# Substitutions in a minibinder against a Georgenia Asp23/Gls24 family protein

The target was an Asp23/Gls24 family envelope stress response protein from Georgenia, possibly a single domain of it.

Target sequence: MAEQRGAVRVTDRVVERIARTAVLQVDGVAPEGSTTGAIGGALGRTYPRVDCTVAGDHVRVSVEIEMLWPASAARVAREVQEAVADQLGRYAGLRADTVHVLVARVAAAAQEPRRVQ

Starting binder sequence: MRIEIEKLSQAEAIRTAQRSDPPPPPESLQRRVRRAARRYLRRRGIDLTPEQEEAIQFGPMERDDDGALLVYFPVTLDPANPRAADFYRARVRN

In silico complex, binder last:
Amino acid sequence: MAEQRGAVRVTDRVVERIARTAVLQVDGVAPEGSTTGAIGGALGRTYPRVDCTVAGDHVRVSVEIEMLWPASAARVAREVQEAVADQLGRYAGLRADTVHVLVARVAAAAQEPRRVQ
Amino acid sequence: MRIEIEKLSQAEAIRTAQRSDPPPPPESLQRRVRRAARRYLRRRGIDLTPEQEEAIQFGPMERDDDGALLVYFPVTLDPANPRAADFYRARVRN
Repeated sequence: MAEQRGAVRVTDRVVERIARTAVLQVDGVAPEGSTTGAIGGALGRTYPRVDCTVAGDHVRVSVEIEMLWPASAARVAREVQEAVADQLGRYAGLRADTVHVLVARVAAAAQEPRRVQ
Repeated sequence: MRIEIEKLSQAEAIRTAQRSDPPPPPESLQRRVRRAARRYLRRRGIDLTPEQEEAIQFGPMERDDDGALLVYFPVTLDPANPRAADFYRARVRN
């Protein structure tokens, strides 16, 4: 039996899904799978990648995202941290003491035509 | 005016995005950088369509330590994968 101090109760998929949803709602985070499989893209990786480790009523979260050009990485990362902590508190009753955010790739935003009427 | 184009790695593009949100370049500079980008890519075997050239969305404008203007932009070539882009920096002097 794993010791409580050294054991990690792996978060079920519900906690991970709450965090993933929070990440995807942040303005400037690229939609899921934006460059997966494209030439020069994520090469078999699907972003965002979310890992949650629950211990008691606390959770440690690590998030890897694709960011949409030309958003500010500092703003996007801060808002991701805030949204994940808020949603896990609200919907899972967990304290997200640590939310690590890595911007792993930059993707182009959807094009806005300059000459199409 | 001299415009030098350089392709960025993903790591370089990420570091650029991590700085700040400075304003995009004025329209007149955008036109010059589009032409420079078209020439640069043509020398490397990539012929931009007029639609692809017009679709270039310019990101932040910065200055380097020598006072040159830095203009960043993505180029998307595959219409089936419009978010997958190569990223570039134009260094503008004078």

All structures and effects described here were computed from predictions of the binding interface, and none was measured.

## Binder positions facing target residues 108 to 111

The first variant combined A55->S and R83->G, and was expected to weaken the complex. In the starting design, binder A55 in helix 3 only grazed target Q111. Binder R83, in a loop, lay against target P31, S34 and A108 and formed a backbone-to-backbone hydrogen bond with A108. Glycine removes that long side chain and loosens the backbone, while serine adds a hydroxyl and is less favorable in a helix than alanine. The variant could not be placed reliably on the target, so neither substitution could be singled out. The starting design remained the incumbent, meaning the best design so far.

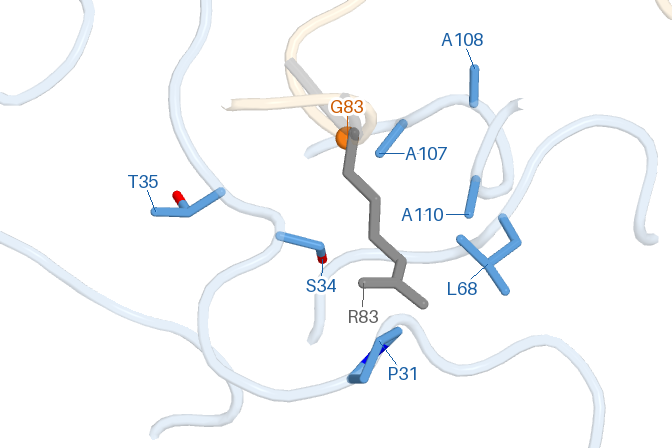
R83->G near target P31, S34 and A108, with the old side chain in gray, the new one in orange and target residues in blue. These views use one predicted model apiece and draw its polar contacts as dashes; the description keeps to bonds found in a majority of the models.

## The helices and the surface around target W69

For A17->Y with R34->I, the model predicted essentially unaltered binding. Binder A17 in helix 1 had touched target M67 and shared a backbone hydrogen bond with target A73, whereas the tyrosine made no consistent contact. Binder R34 in helix 2 had sat near another positive charge, target R114, and isoleucine removed that pairing without adding a contact. Elsewhere, binder P60 came to rest against target P70. Gains and losses may have cancelled, and neither substitution was kept.

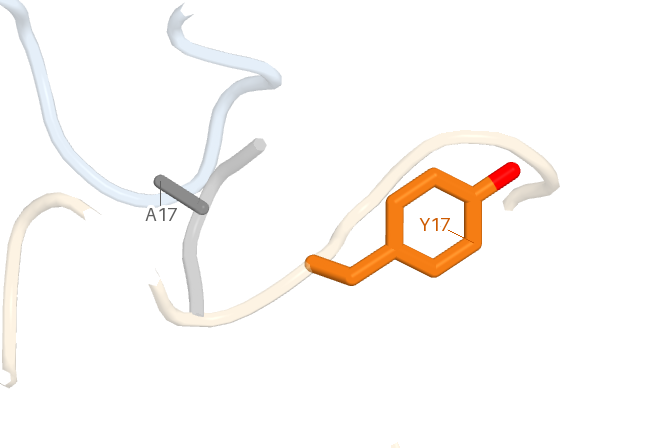
A17->Y, with the old binder laid onto the new pose and no target residue near enough to draw.

P74->A appeared neutral in the predictions. The binder's proline, in strand 3, had touched target W69 and A108. Alanine kept the contact with W69 and lost the one with A108, while binder Q57 gained a hydrogen bond to the backbone of target A109. A methyl group thus seemed sufficient beside the tryptophan, but the incumbent stayed as it was.

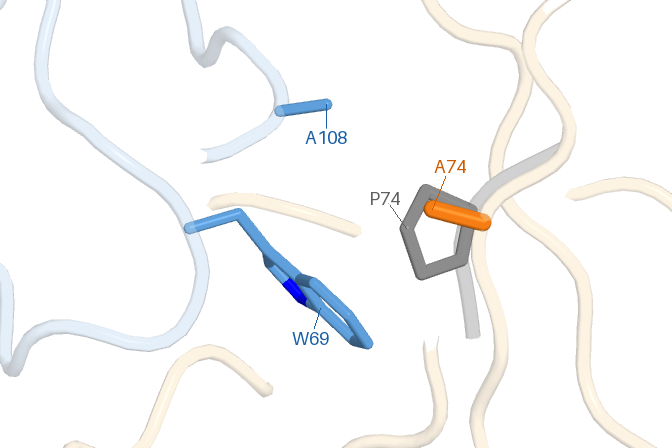
P74->A beside target W69 and A108.

With Q18->M, predicted affinity fell below the incumbent's. The binder's glutamine in helix 1 had only brushed target A73, and the methionine found no lasting partner. Binder Q57 gained a backbone hydrogen bond to target W69, but binder F87 lost its contact with target A107. Those distant changes suggested that a shift in the pose mattered more than the chemistry at position 18. The substitution was dropped.

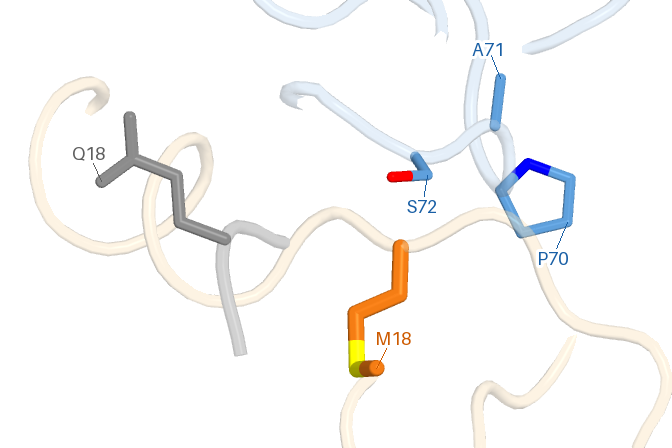
Q18->M near target P70, A71 and S72, with the old binder laid onto the new pose.

Q18->K was expected to leave the complex about as strong as before. Lysine also gave up the faint contact with target A73 and formed nothing steady in its place. Losing that touch was therefore unlikely to explain the methionine result by itself. Binder position 18 looked peripheral, with room for a flexible, charged side chain, and glutamine was retained.

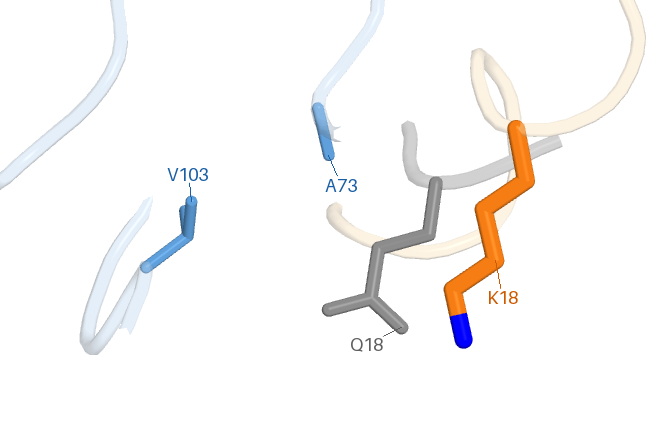
Q18->K near target A73 and V103.

## Strand 3 and the binder's loops

The model predicted severely impaired binding for F73->A with A85->G, and gave no dependable pose. Binder F73 in strand 3 had made only marginal contact with target W69, as had binder loop residue A85 with target A108. Such light contacts did not explain so large a loss. Removing an aromatic ring may have undermined the binder's own fold, and glycine may have slackened the loop, but the two effects were not separated. Both substitutions were discarded.

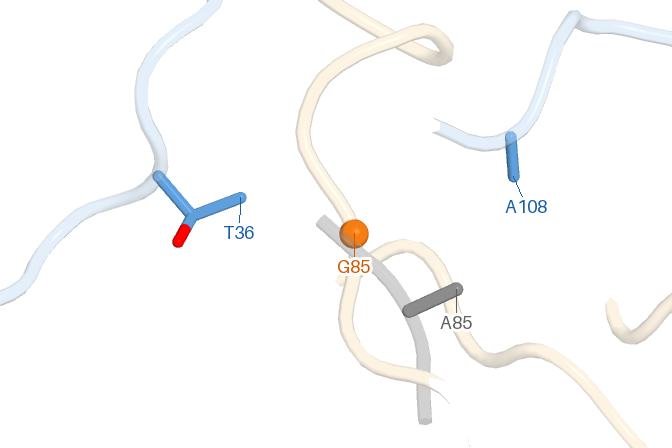
A85->G near target T36 and A108.

D21->P appeared to compromise predicted binding and was not kept. Binder D21, in the loop after helix 1, had just reached target P70, and with proline the binding pose became uncertain. Proline removes both the charge and the backbone NH, and it restricts the turns a chain can make. A change in loop shape was a plausible cause, since there had been little direct contact to lose.

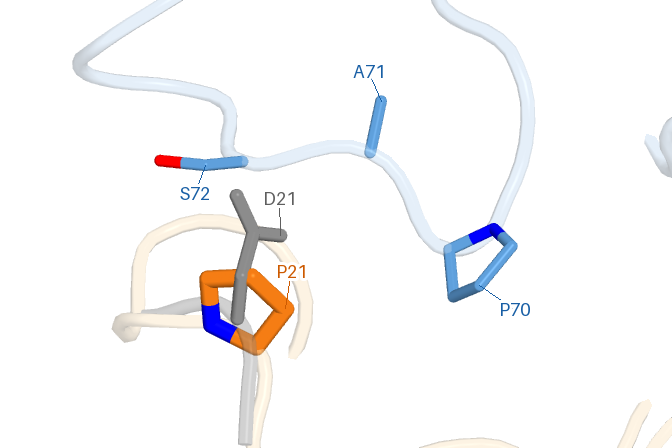
D21->P beside target P70, A71 and S72.

## Helix 1 and its neighbors at the interface

Predicted affinity dropped far below the incumbent's with I14->D and R83->E, which yielded no trustworthy pose. Binder I14 had nestled against V103, R105 and V106 on a target strand. Aspartate put a charge against this largely nonpolar patch, where shedding its water would probably be costly even with an arginine nearby. Glutamate reversed the charge of binder R83, which had rested on target P31, S34 and A108. Either could have done the damage, and the pair was rejected.

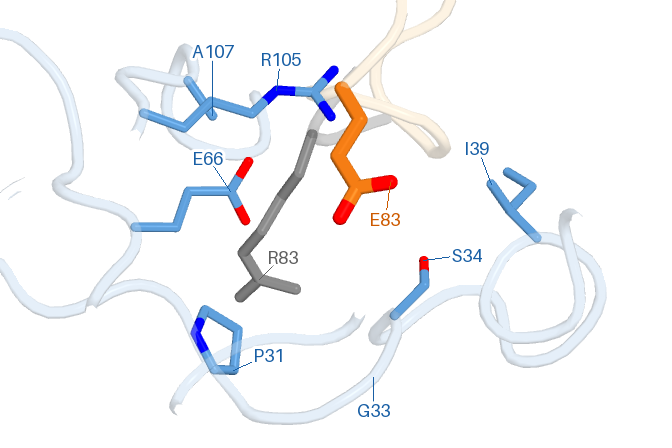
R83->E among target residues including P31, S34, E66 and R105.

A17->L was expected to strengthen the complex greatly. Like alanine, the binder's leucine touched target M67 and kept the backbone hydrogen bond with target A73, but it also reached target W69 and P70. Binder Q57 gained a backbone hydrogen bond to W69 as well.

Because this substitution was made alone, the gain could be assigned to it. The likely reason was that leucine filled a hydrophobic recess that alanine had left partly empty. Size alone did not seem sufficient, since tyrosine had failed to settle there in the earlier double variant. This design became the incumbent, and L17 was carried forward.

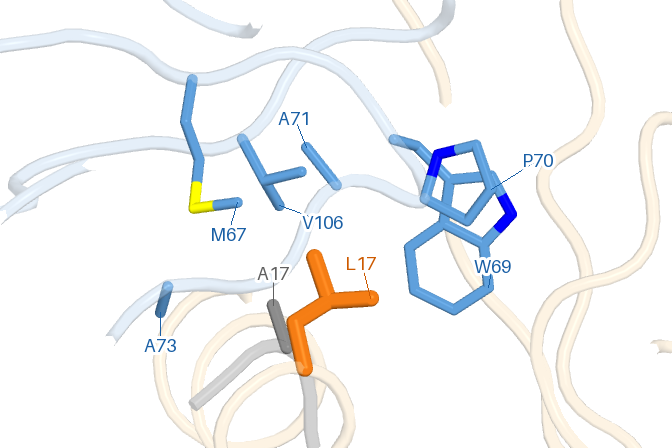
A17->L among target M67, W69, P70 and A73.

For L17->A with F87->L, the model returned heavily impaired binding and could not settle on a pose. The first substitution reversed the previous gain, taking away the side chain that spanned target M67, W69 and P70. The second replaced a binder ring in strand 4 that had lain against target W69, V106 and A107. Both reduced the hydrophobic cover around W69. The reversion alone would account for a large drop, so the cost of losing F87 remained unknown. The incumbent kept both residues.

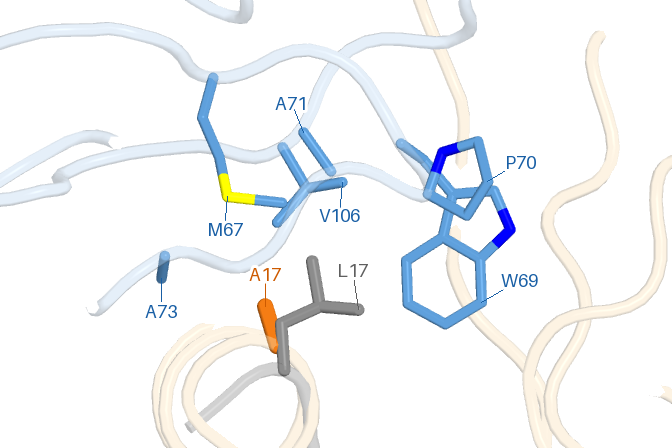
L17->A beside target M67, W69 and P70.

Q18->M, now tried with L17 present, appeared neutral in the predictions. Methionine skimmed target A73 just as the binder's glutamine had. The same substitution had been unfavorable in the starting design, so its effect depended on the background, perhaps because leucine now held helix 1 more firmly in place. It was not adopted.

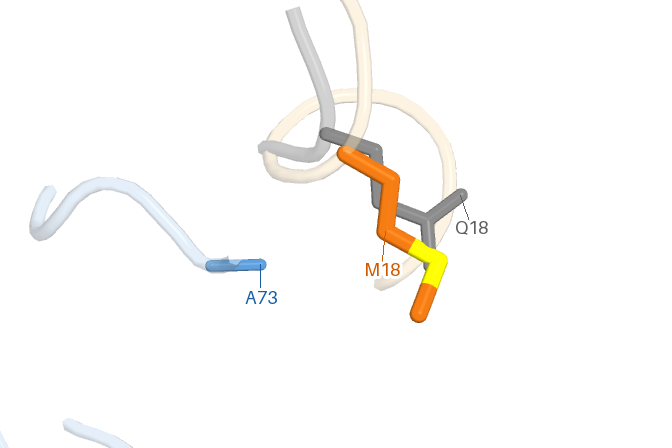
Q18->M next to target A73.

With I14->V, predicted affinity stayed level with the incumbent's. Valine is one carbon shorter but still branched and nonpolar, and it preserved the contacts with target V103, R105 and V106. Binder R83 lost its packing against target A108 at no evident cost. The patch under binder position 14 seemed to accept either aliphatic side chain, and isoleucine stayed.

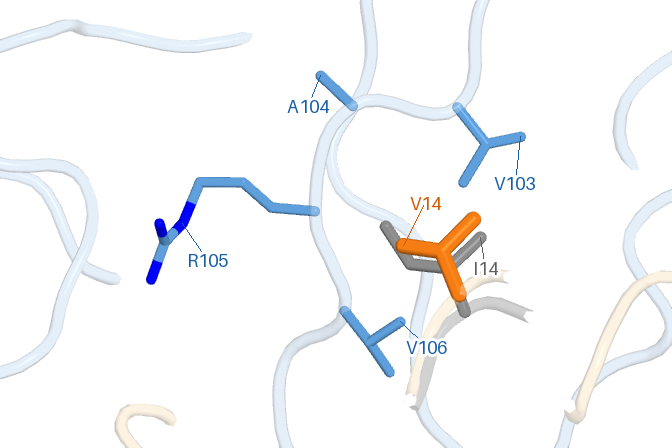
I14->V against target V103, R105 and V106.

## Backbone contacts along target residues 69 to 73 and 105 to 109

Q57->S with A80->G was expected to weaken the complex. Binder position 57, in strand 2, kept its backbone hydrogen bond to target W69, and binder loop position 80 had no persistent target contact before or after. The contacts therefore did not explain the decline. A shorter side chain on the strand or a more flexible loop might have left the binder less well organized. Neither substitution was retained.

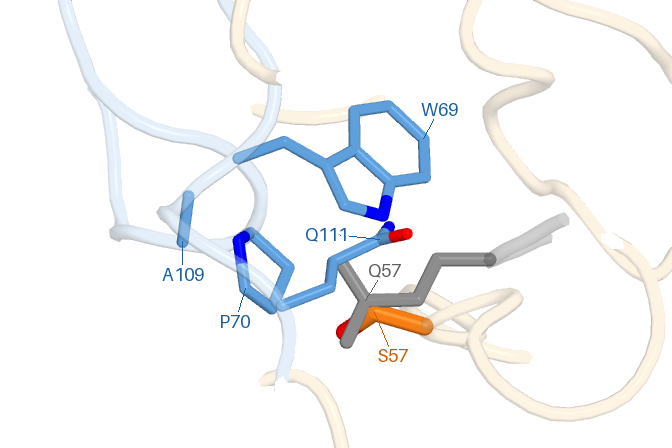
Q57->S near target W69, P70, A109 and Q111.

The model predicted much poorer binding for Q10->P with L17->N. Binder Q10 in helix 1 had leaned on target R105 and hydrogen bonded to the backbone of target V106. Proline, which has no hydrogen bond donor and can distort a helix, lost both interactions. Asparagine at binder position 17 touched target P70 and hydrogen bonded to its backbone, but gave up M67, W69 and the backbone bond with A73. Binder Q57 also lost its bond to W69. The new polar contact apparently could not offset this wider disruption, and the incumbent was unchanged.

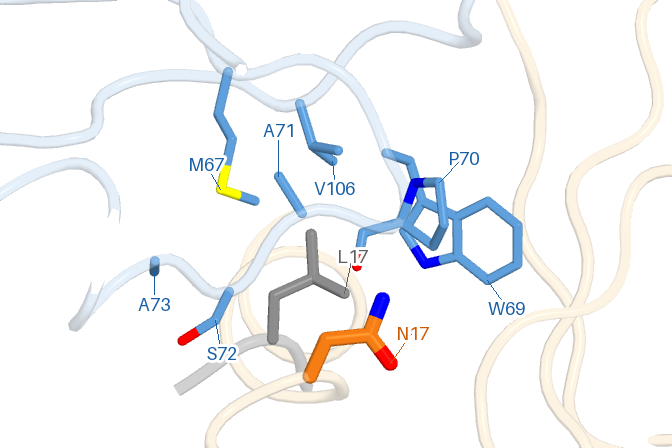
L17->N near target M67, W69, P70 and A73.

Together, P74->A and R83->G appeared to boost predicted binding. Binder A74 again kept target W69 and released A108. Binder G83 lost the arginine's contacts with target P31, S34, A108 and A110, and made a backbone hydrogen bond to target R105 instead. Its neighbor, binder P82, took over the backbone-to-backbone bond with A108 and also pressed against that residue. Binder Q57 gained a hydrogen bond to the backbone of target A109, as it had with P74->A alone.

Glycine's flexibility may have let the loop reseat itself along the target chain. However, P74->A had been neutral in the starting design, R83->G had been part of an unfavorable pair there, and neither was tested alone with L17. The credit therefore went to the combination, which became the incumbent.

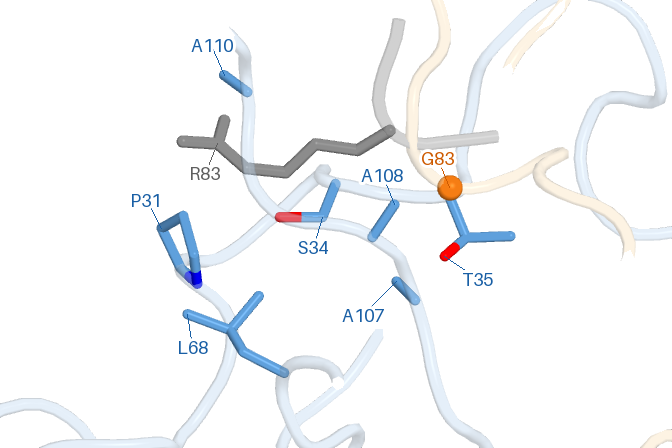
R83->G near target P31, S34, A108 and A110.

With Q10->I and L17->I, predicted affinity fell far short of the incumbent's, and no credible pose emerged. Isoleucine at binder position 10 lacked the amide that had bonded to the backbone of target V106. At binder position 17, it matched leucine in size but branched closer to the backbone, which may have fitted poorly among target M67, W69 and P70. The loss could not be divided between them, and both were discarded.

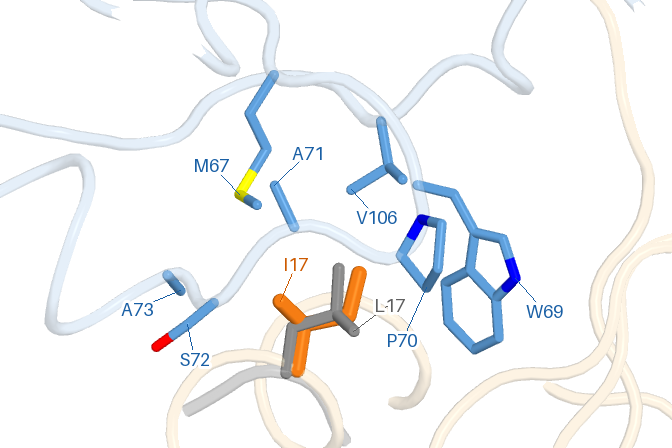
L17->I among target M67, W69, P70 and A73.

## What the predictions favored for this target

The best design overall carried A17->L, P74->A and R83->G. It was predicted to bind far better than the starting design, with a confidently modelled interface.

Final binder sequence: MRIEIEKLSQAEAIRTLQRSDPPPPPESLQRRVRRAARRYLRRRGIDLTPEQEEAIQFGPMERDDDGALLVYFAVTLDPANPGAADFYRARVRN

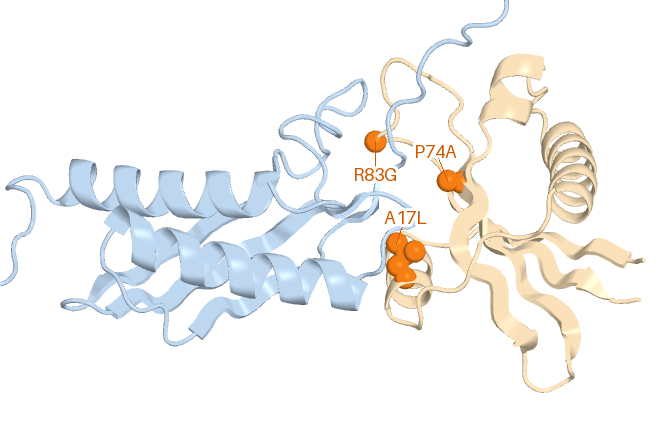
The final complex, with the target in pale blue, the binder in pale orange and the side chains that differ from the start as orange spheres.

The predictions favored hydrophobic cover around target W69, supplied by binder L17, P60, Y72, A74 and F87. Leucine at binder position 17, which also reached target M67 and P70, gave the clearest gain. Along the target strand holding V103, R105 and V106, the models favored isoleucine or valine at binder position 14, with Q10 hydrogen bonding to the target backbone. A small residue sufficed at binder position 74, and in combination with it glycine was favored at 83, where the loop at P82 and G83 made backbone hydrogen bonds to target A108 and R105. Binder Q57 linked to target W69 and A109, while changes at binder position 18 offered no gain.

The predictions argued against proline at binder position 21 and against returning to alanine at 17. On the weaker evidence of paired substitutions, they also discouraged acidic residues at binder positions 14 and 83, asparagine or isoleucine at 17, replacing Q10, shrinking F73 or F87, and glycine at 80 or 85.